# Side-chain changes in a minibinder against a bacterial sugar transferase

Target, undecaprenyl-phosphate 4-deoxy-4-formamido-L-arabinose transferase: MHPEVSVVIPVKDEDENIDALAREIDASLAPANFSWECLWIDDGSTDGTAKALIKLHEKNPRHRFILLAGNFGQSAALSVGFQNTVGDIIATLDGDGQNDPADIPRLITLLQEHNADMVNGVRSKRNDSFVRKISSRIANGFRNWVTGDNITDVGCALRVFRSRCVKRIPVFKGMHRFFPTLVRIQGFSRIIESPVNHRPRTRGKTKYGIQNRLWVGLADLGAVKWMQSRLVFPEIQSQTDAPKSKEGK

Starting binder, 89 residues: SPPTLEELKQQAEDTMKIVEEISEEVVDYLEELGEPDSPEKIEEVEELYKQTKEAVEIVMNSGLPAEDFKFMMKMIFMLYGKKILDILN

The predicted pose of the binder on its target:
Amino acid sequence: MHPEVSVVIPVKDEDENIDALAREIDASLAPANFSWECLWIDDGSTDGTAKALIKLHEKNPRHRFILLAGNFGQSAALSVGFQNTVGDIIATLDGDGQNDPADIPRLITLLQEHNADMVNGVRSKRNDSFVRKISSRIANGFRNWVTGDNITDVGCALRVFRSRCVKRIPVFKGMHRFFPTLVRIQGFSRIIESPVNHRPRTRGKTKYGIQNRLWVGLADLGAVKWMQSRLVFPEIQSQTDAPKSKEGK
Amino acid sequence: SPPTLEELKQQAEDTMKIVEEISEEVVDYLEELGEPDSPEKIEEVEELYKQTKEAVEIVMNSGLPAEDFKFMMKMIFMLYGKKILDILN
């Protein structure tokens, strides 16, 4: 069976979350009007994650997995997932339980209804009056540079794409933070945003090293600007068939 | 009509004033909030402001044509805005 939708989930040391998240995905997608698969990319876990994925696959073959030989980072795991999906639509999701899989069918509907290339999930804005004041000042004060909603979006791993938009993205550390830009560089301009349900992480710690984050982000933006002028995305007119794989006989 | 490079430079200066005001207001808010992680967040805001100002000055002095200048400023201000809201959330 050729699934219409592939859910791609990078994981590292999430053995306690695998079964719960898989059940949520099953419940959220079981009533959907599309066929689907879920591809888990284990990024060199040292806990019971690999064992949990093996058992999950044995119980439900819709859940597939790839075990990486070591820890290569979330961007690399996502890229491996993109290269190994079969669905025409790809949804990404983090393995830490903070994304709500119930949003996936709705985002897919938005992608299709708007004939979009990508739907980027964004966190709901807080109700705190000060936070809303600052958000509004950013949206209004920076409007000459960005659309207001782009700038007020807080990062979220839940996204849906047409698969063609992500198969040729160059892989680098942190590239997953730039998916809308990397999609646009290829000429795919129909990118919309949608609020999604973002749940707090119950375990884990805030990252250290914050003092260099802006410069890392700017270096990456400089690299992305350079890529815009240098990358070539050839379109194939025709070709002979490739040799068949063992599965495709 | 598209803005000239001089108009874009003026807009960047005006936006940096807003960045400075927001940074000060967020620091004041975090000081009044007084949570255990407020000092760390204040340091993050101050460093973010410093780096944003440095990045804007680099682009201001870059000699880039208007289209590239606008793109770089867009990215700088987008990163500032997203990070400020991340700190507050």
């Amino acid at each position: 069976m050729h699934p219409e939708v592939s859910v791609v989930i990078p994981v590292k040391d999430e053995d306690e979350n695998i079964d719960a998240l898989a059940r949520e995905i099953d419940a959220s997608l079981a009533p959907a009007n599309f066929s689907w698969e879920c591809l888990w990319i284990d990024d060199g876990s040292t806990d019971g994650t690999a064992k949990a994925l093996i058992k999950l696959h044995e119980k439900n073959p819709r859940h597939r997995f790839i075990l990486l030989a070591g820890n290569f980072g979330q961007s690399a795991a996502l890229s491996v997932g993109f290269q190994n999906t079969v669905g025409d639509i790809i949804a990404t999701l983090d393995g830490d339980g903070q994304n709500d899989p119930a949003d996936i069918p709705r985002l897919i509907t938005l992608l299709q209804e708007h004939n979009a290339d990508m739907v980027n999930g964004v966190r709901s804005k807080r109700n705190d009056s000060f936070v809303r004041k600052i958000s509004s000042r950013i949206a209004n004060g920076f409007r000459n540079w960005v659309t207001g909603d782009n700038i007020t979006d807080v990062g979220c791993a839940l996204r849906v794409f047409r698969s063609r938009c992500v198969k040729r993205i160059p892989v680098f550390k942190g590239m997953h933070r730039f998916f809308p830009t990397l999609v646009r560089i290829q000429g795919f301009s129909r990118i919309i945003e949608s609020p999604v349900n973002h749940r707090p992480r119950t375990r884990g710690k805030t990252k250290y090293g914050i003092q260099n984050r802006l410069w890392v982000g700017l270096a990456d933006l400089g690299a992305v600007k350079w890529m815009q002028s240098r990358l070539v995305f050839p379109e194939i007119q025709s070709q002979t068939d490739a040799p068949k794989s063992k599965e495709g006989k | 009509s598209p803005p000239t490079l001089e108009e874009l430079k003026q807009q960047a200066e005006d936006t940096m004033k807003i960045v400075e005001e927001i940074s000060e207001e967020v620091v004041d808010y975090l000081e009044e909030l007084g949570e255990p992680d407020s000092p760390e967040k204040i340091e993050e805001v101050e460093e973010l402001y410093k780096q944003t100002k440095e990045a804007v000055e680099i682009v201001m002095n870059s000699g880039l044509p208007a289209e590239d200048f606008k793109f770089m400023m867009k990215m700088i201000f987008m990163l500032y805005g997203k990070k400020i809201l991340d700190i507050l959330n």

The site on the target comprised a helical face from F130 to F142, an adjoining loop bearing W145, and a second helical stretch from R213 to K225. Binder helix 1 lay along the first face, helix 2 met L214 and W215, and helix 3 reached across both regions. All structures and binding outcomes were computed, with no experimental measurements. Each variant was built from, and compared with, the best design to that point, called the working design.

## 1. A12D, E47H, N89T

Binder A12 rested against target W145, E47 grazed target Q211, and the terminal N89 touched target R126. The variant looked like a far worse binder than the starting design in the prediction. No reliable pose emerged. A charged aspartate pressed against the W145 ring may have been costly, but the substitutions were not separated.

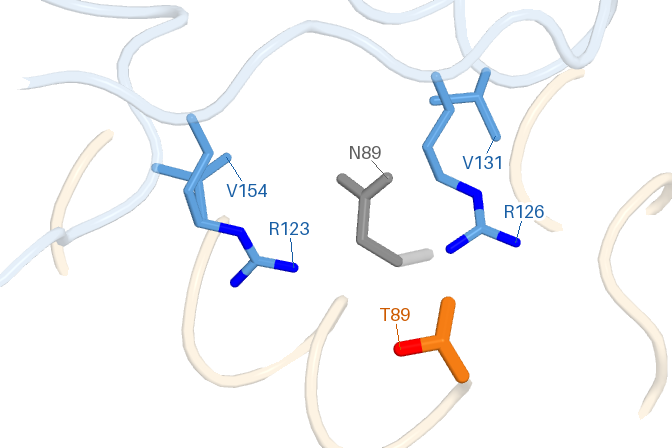
N89T near target R123, R126, V131 and V154, with the variant laid onto the earlier pose (old side chain gray, new orange, target residues blue). Throughout, dashed lines are the polar contacts of just the one model drawn; a bond that most other predictions lack is treated as absent in the text.

## 2. T15S, F71L, F77I

Binder T15 and F77 both lay against target F142 and W145, with T15 hydrogen-bonded to W145, while F71 touched target K225. Carrying these substitutions, the binder was about unchanged in predicted binding. S15 kept the hydrogen bond and I77 touched both rings, but L71 made no lasting contact. The F71 contact therefore seemed dispensable.

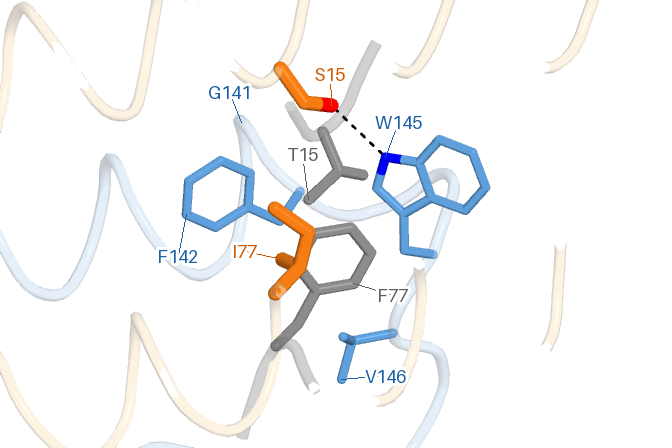
F77I and T15S beside target G141, F142, W145 and V146.

## 3. F77I

The substitution at binder F77, which touched target F142 and W145, was next made alone. Incorporating it was not predicted to alter affinity appreciably. I77 retained F142 but lost W145, suggesting that a sizeable aliphatic side chain could stand in for the aromatic ring.

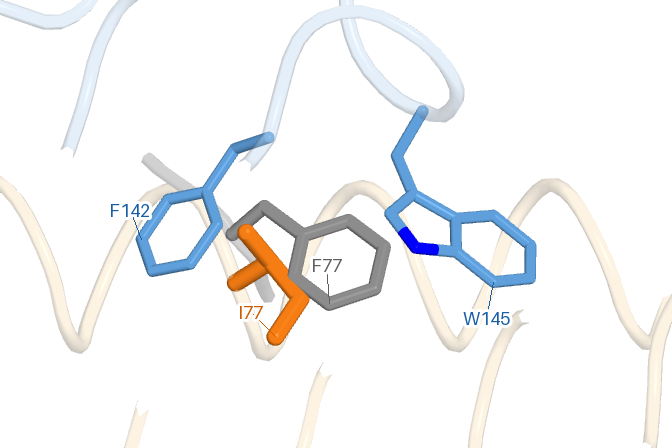
F77I beside target F142 and W145.

## 4. L8A

Binder L8, early in helix 1, leaned on target W145. L8A left the modelled hold on the target about as it was. The alanine scarcely reached the ring, but other binder residues still surrounded W145, which probably made the leucine redundant.

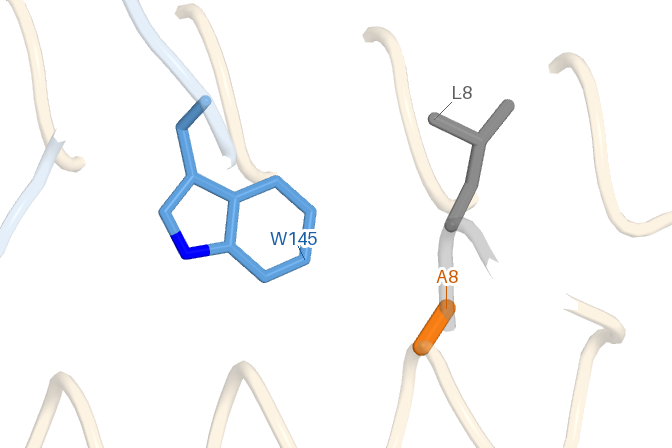
L8A next to target W145.

## 5. T15V, V19W, L88M

Binder T15 supplied a hydrogen bond to target W145, V19 touched F142, and L88 lay against F130 and I134. Computationally, the variant bound unfavorably compared with the working design, and it could not be placed with confidence. Valine lacks the hydroxyl that serine had preserved at position 15, and tryptophan may have crowded F142, though neither explanation was tested alone.

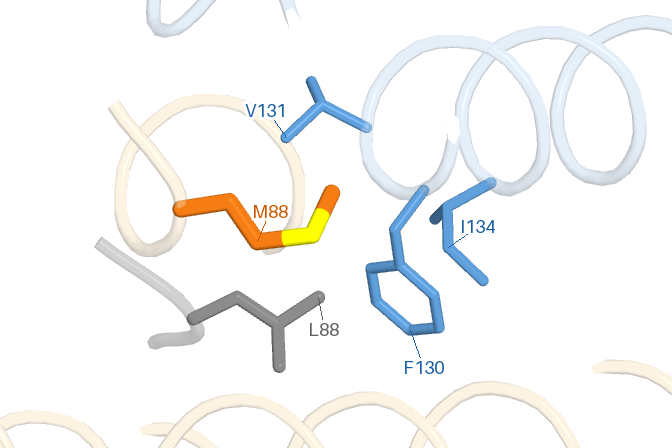
L88M near target F130, V131 and I134.

## 6. K74S, L79A, K83Q

In binder helix 3, K74 touched target W145 and V146, L79 met L214, G217, L218 and L221, and K83 sat near the similarly charged R213. The variant looked like a better binder in the prediction and became the working design.

S74 hydrogen-bonded to the W145 backbone, A79 kept G217 and L218, and Q83 hydrogen-bonded to R213. Binder E44 also formed a salt bridge with R213, although D86 lost its bridge to target R123. Replacing a repulsive lysine with a neutral hydrogen-bonding partner plausibly helped, and the smaller alanine may have let the helices settle together. The gain could be credited only to the set.

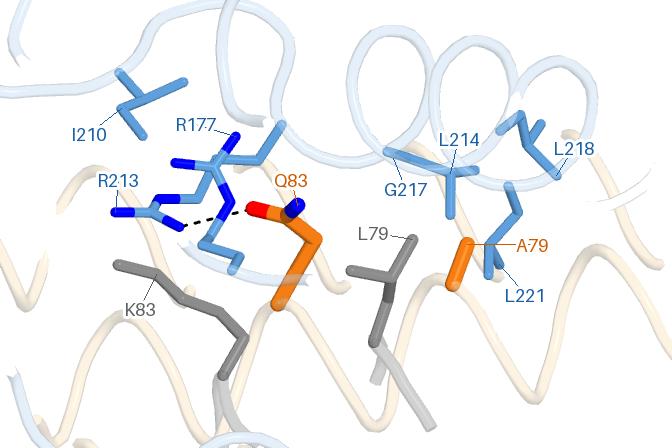
L79A and K83Q among target R177, I210, R213, L214, G217, L218 and L221.

## 7. Q11L, I87W

Binder Q11 touched target W145, and I87 lay against target R213. Carrying Q11L and I87W, the binder was essentially unchanged in computed binding. L11 reached N144 as well as W145, while W87 left R213 and only brushed N212. The added hydrophobic bulk apparently found no pocket to fill.

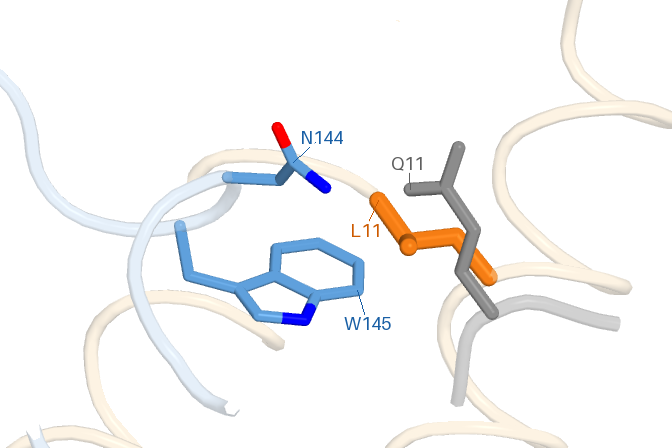
Q11L beside target N144 and W145.

## 8. Y29L

Binder Y29, late in helix 1, rested on target F130. Incorporating Y29L was predicted to leave affinity much the same. Leucine kept F130 and also touched N127, so the tyrosine ring and hydroxyl seemed unnecessary here.

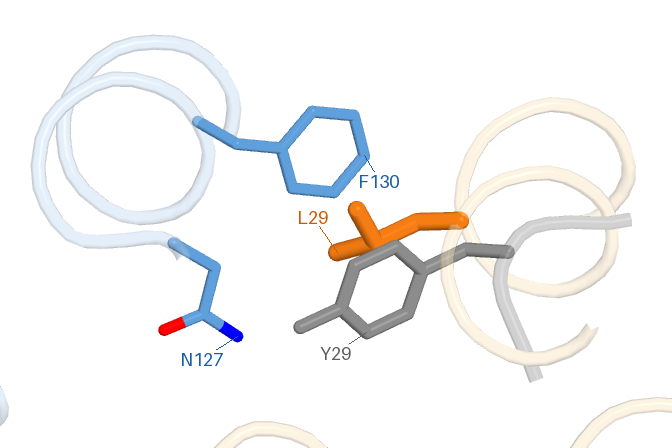
Y29L beside target N127 and F130.

## 9. Y29H, S74E

Binder Y29 contacted target F130, while S74 hydrogen-bonded to the W145 backbone. The pair of substitutions left the predicted hold about as it was. H29 touched N127 and F130, and E74 stayed against W145 without the hydrogen bond. That bond thus appeared inessential, unless the histidine offset its loss.

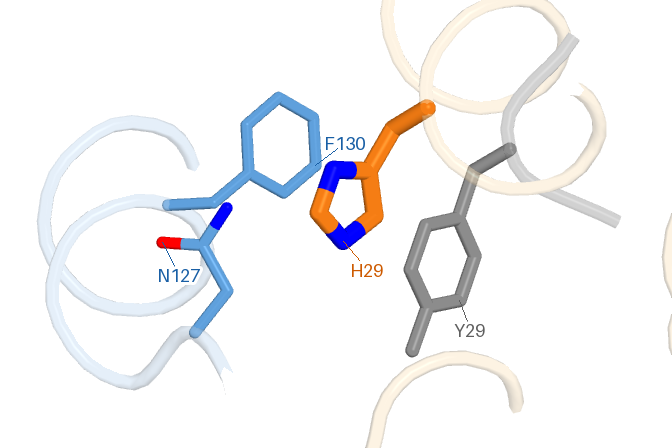
Y29H beside target N127 and F130.

## 10. L48F, F77V

Binder L48 lay against target R213 and L214, and F77 against F142 and W145. Computationally, the variant bound less favorably than the working design. Both new side chains kept those partners, so their contacts did not explain the decline. Valine may have filled position 77 less well than isoleucine had, or F48 may have disturbed the surroundings of R213.

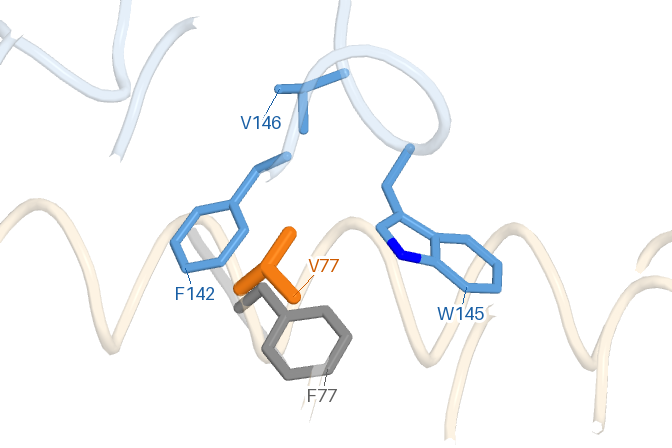
F77V beside target F142, W145 and V146.

## 11. E21D, Y29Q, I76L

Binder E21 formed a salt bridge with target R137, Y29 touched F130, and I76 skimmed L214 and L218. In the prediction, the variant looked like neither a better nor a worse binder. The shorter D21 lost the bridge, Q29 kept F130, and L76 sat more fully against both leucines. These changes may have been minor or may have cancelled.

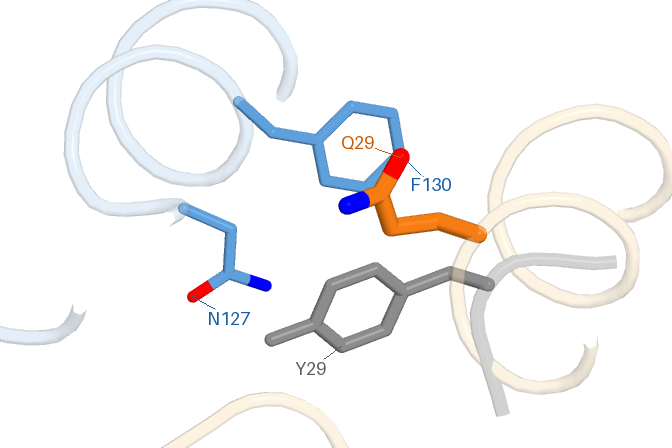
Y29Q near target N127 and F130.

## 12. A12S, E21D

Binder A12 touched target W145, and E21 paired with target R137. Carrying A12S and E21D, the binder was about unchanged in modelled binding. Each new residue made only glancing contact with the old partner. The bridge from E21 again seemed expendable, perhaps because binder E25 could also pair with R137.

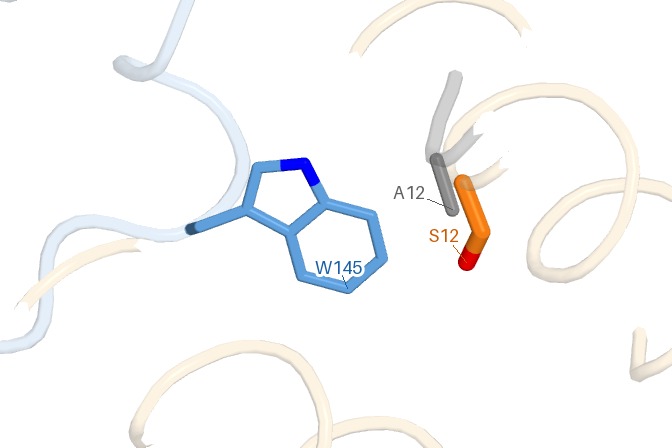
A12S next to target W145.

## 13. M78E, K82I

Binder M78 touched target I151 and L221. One helical turn along, K82 lay against I151, V154, F178 and L221 and hydrogen-bonded to the N150 backbone. Incorporating M78E and K82I was predicted to boost affinity greatly, and both were carried into the working design.

E78 kept the methionine's partners and added contact with V146, a hydrogen bond to N150 and a salt bridge with K225. I82 nestled against N150, I151, V154 and F178. The likely reason was a better match of chemistry: a hydrophobic side chain replaced lysine in a greasy patch, and a carboxylate met the polar rim. Their separate shares remained unknown.

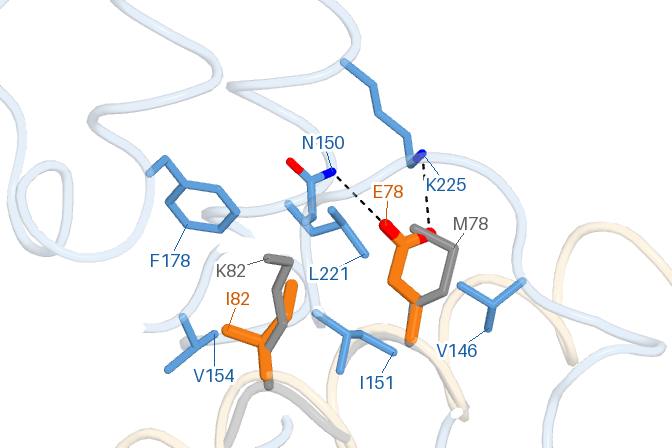
M78E and K82I among target V146, N150, I151, V154, F178, L221 and K225.

## 14. Y29I

Binder Y29 still rested on target F130. Y29I left the predicted hold tighter, and this variant became the working design. I29 touched both F130 and I134. Nearby contacts shifted too, with binder I22 moving to I138, E25 to I134, and L33 meeting F130. Leucine, histidine and glutamine had not engaged I134, so isoleucine's branching close to the backbone may have mattered more than hydrophobicity alone. Those alternatives had, however, been tried before M78E and K82I were present.

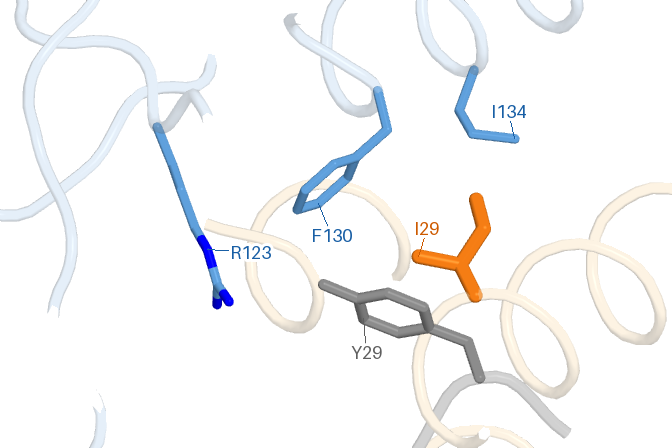
Y29I with target R123, F130 and I134.

## 15. L48I, I87Y, L88D

Binder L48 and I87 both touched target R213, with L48 also meeting L214. L88 covered F130 and I134, and its backbone hydrogen-bonded to R123. Computationally, the variant bound far less favorably than the working design.

I48 lost L214, Y87 moved over to F130 and V131, and D88 turned to a salt bridge with R123 and a hydrogen bond with H198. Binder I29 also lost I134, and E78 its bond to N150. The new polar contacts apparently could not repay the disrupted hydrophobic fit, though no single substitution could be blamed.

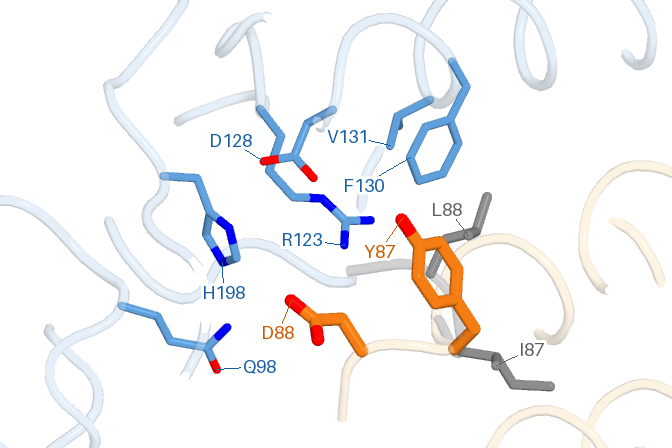
L88D and I87Y with target Q98, R123, D128, F130, V131 and H198, the old binder laid onto the new pose.

## 16. I18S

Binder I18 lay over target G141. The I18S variant looked like an equivalent binder in the prediction. Serine only grazed G141 and F142, implying that the isoleucine had contributed little.

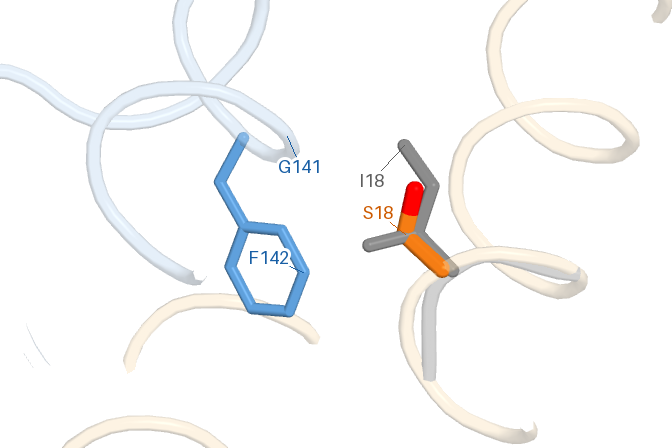
I18S near target G141 and F142.

## 17. L85F

Binder L85 sat among target I134, S135, I138, I151 and V154. Carrying L85F, the binder was impaired in predicted binding. The ring reached V131 and T152 but gave up V154, and binder N89 lost its hydrogen bond to the R123 backbone. Phenylalanine was probably too bulky for this recess and nudged the end of helix 3.

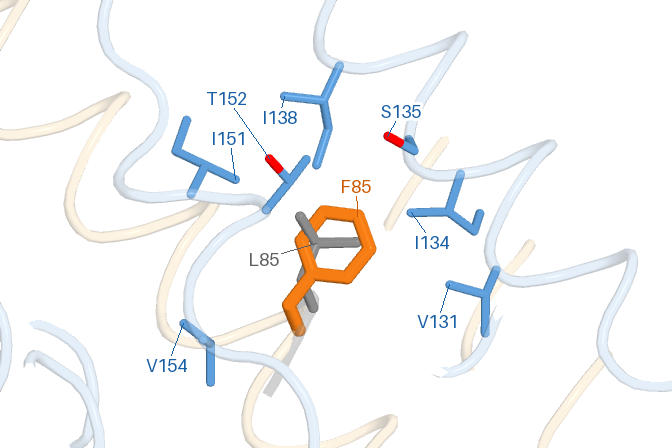
L85F among target V131, I134, S135, I138, I151, T152 and V154.

## The final design

The best design overall was variant 14, combining Y29I, K74S, M78E, L79A, K82I and K83Q. It was predicted to bind far better than the starting design, with a confidently modelled interface.

Final sequence: SPPTLEELKQQAEDTMKIVEEISEEVVDILEELGEPDSPEKIEEVEELYKQTKEAVEIVMNSGLPAEDFKFMMSMIFEAYGIQILDILN

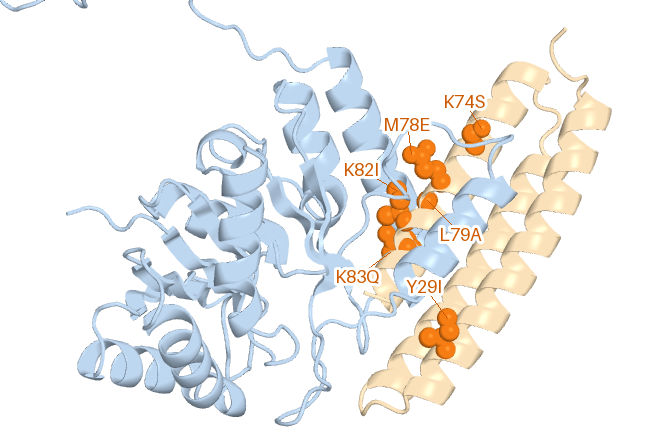
The final complex, with the target pale blue, the binder pale orange and side chains differing from the start as orange spheres.

## What the predictions favor for this target

The predictions favored a hydrophobic core of well-fitted aliphatic side chains: binder I82 against target I151, V154 and F178, L85 in the neighboring recess, and I29 across F130 and I134. Around it they favored matched polar groups, with binder E78 facing target N150 and K225, and neutral Q83 facing R213 beside a small A79. Only positions 29 and 85 among these were tested singly.

Target F142 and W145 were served by a hydroxyl-bearing residue at binder position 15 and phenylalanine or isoleucine at 77. Binder positions 8, 11, 18, 21 and 71 tolerated the changes tried.

The clearest thing to avoid was extra bulk at binder position 85. Grouped substitutions also argued, less firmly, against lysine at 82 or 83, aspartate at 12 or 88, tryptophan at 19, and replacing L48. New contacts improved predicted binding only in some variants, and seemed most useful where both shape and charge suited the target surface.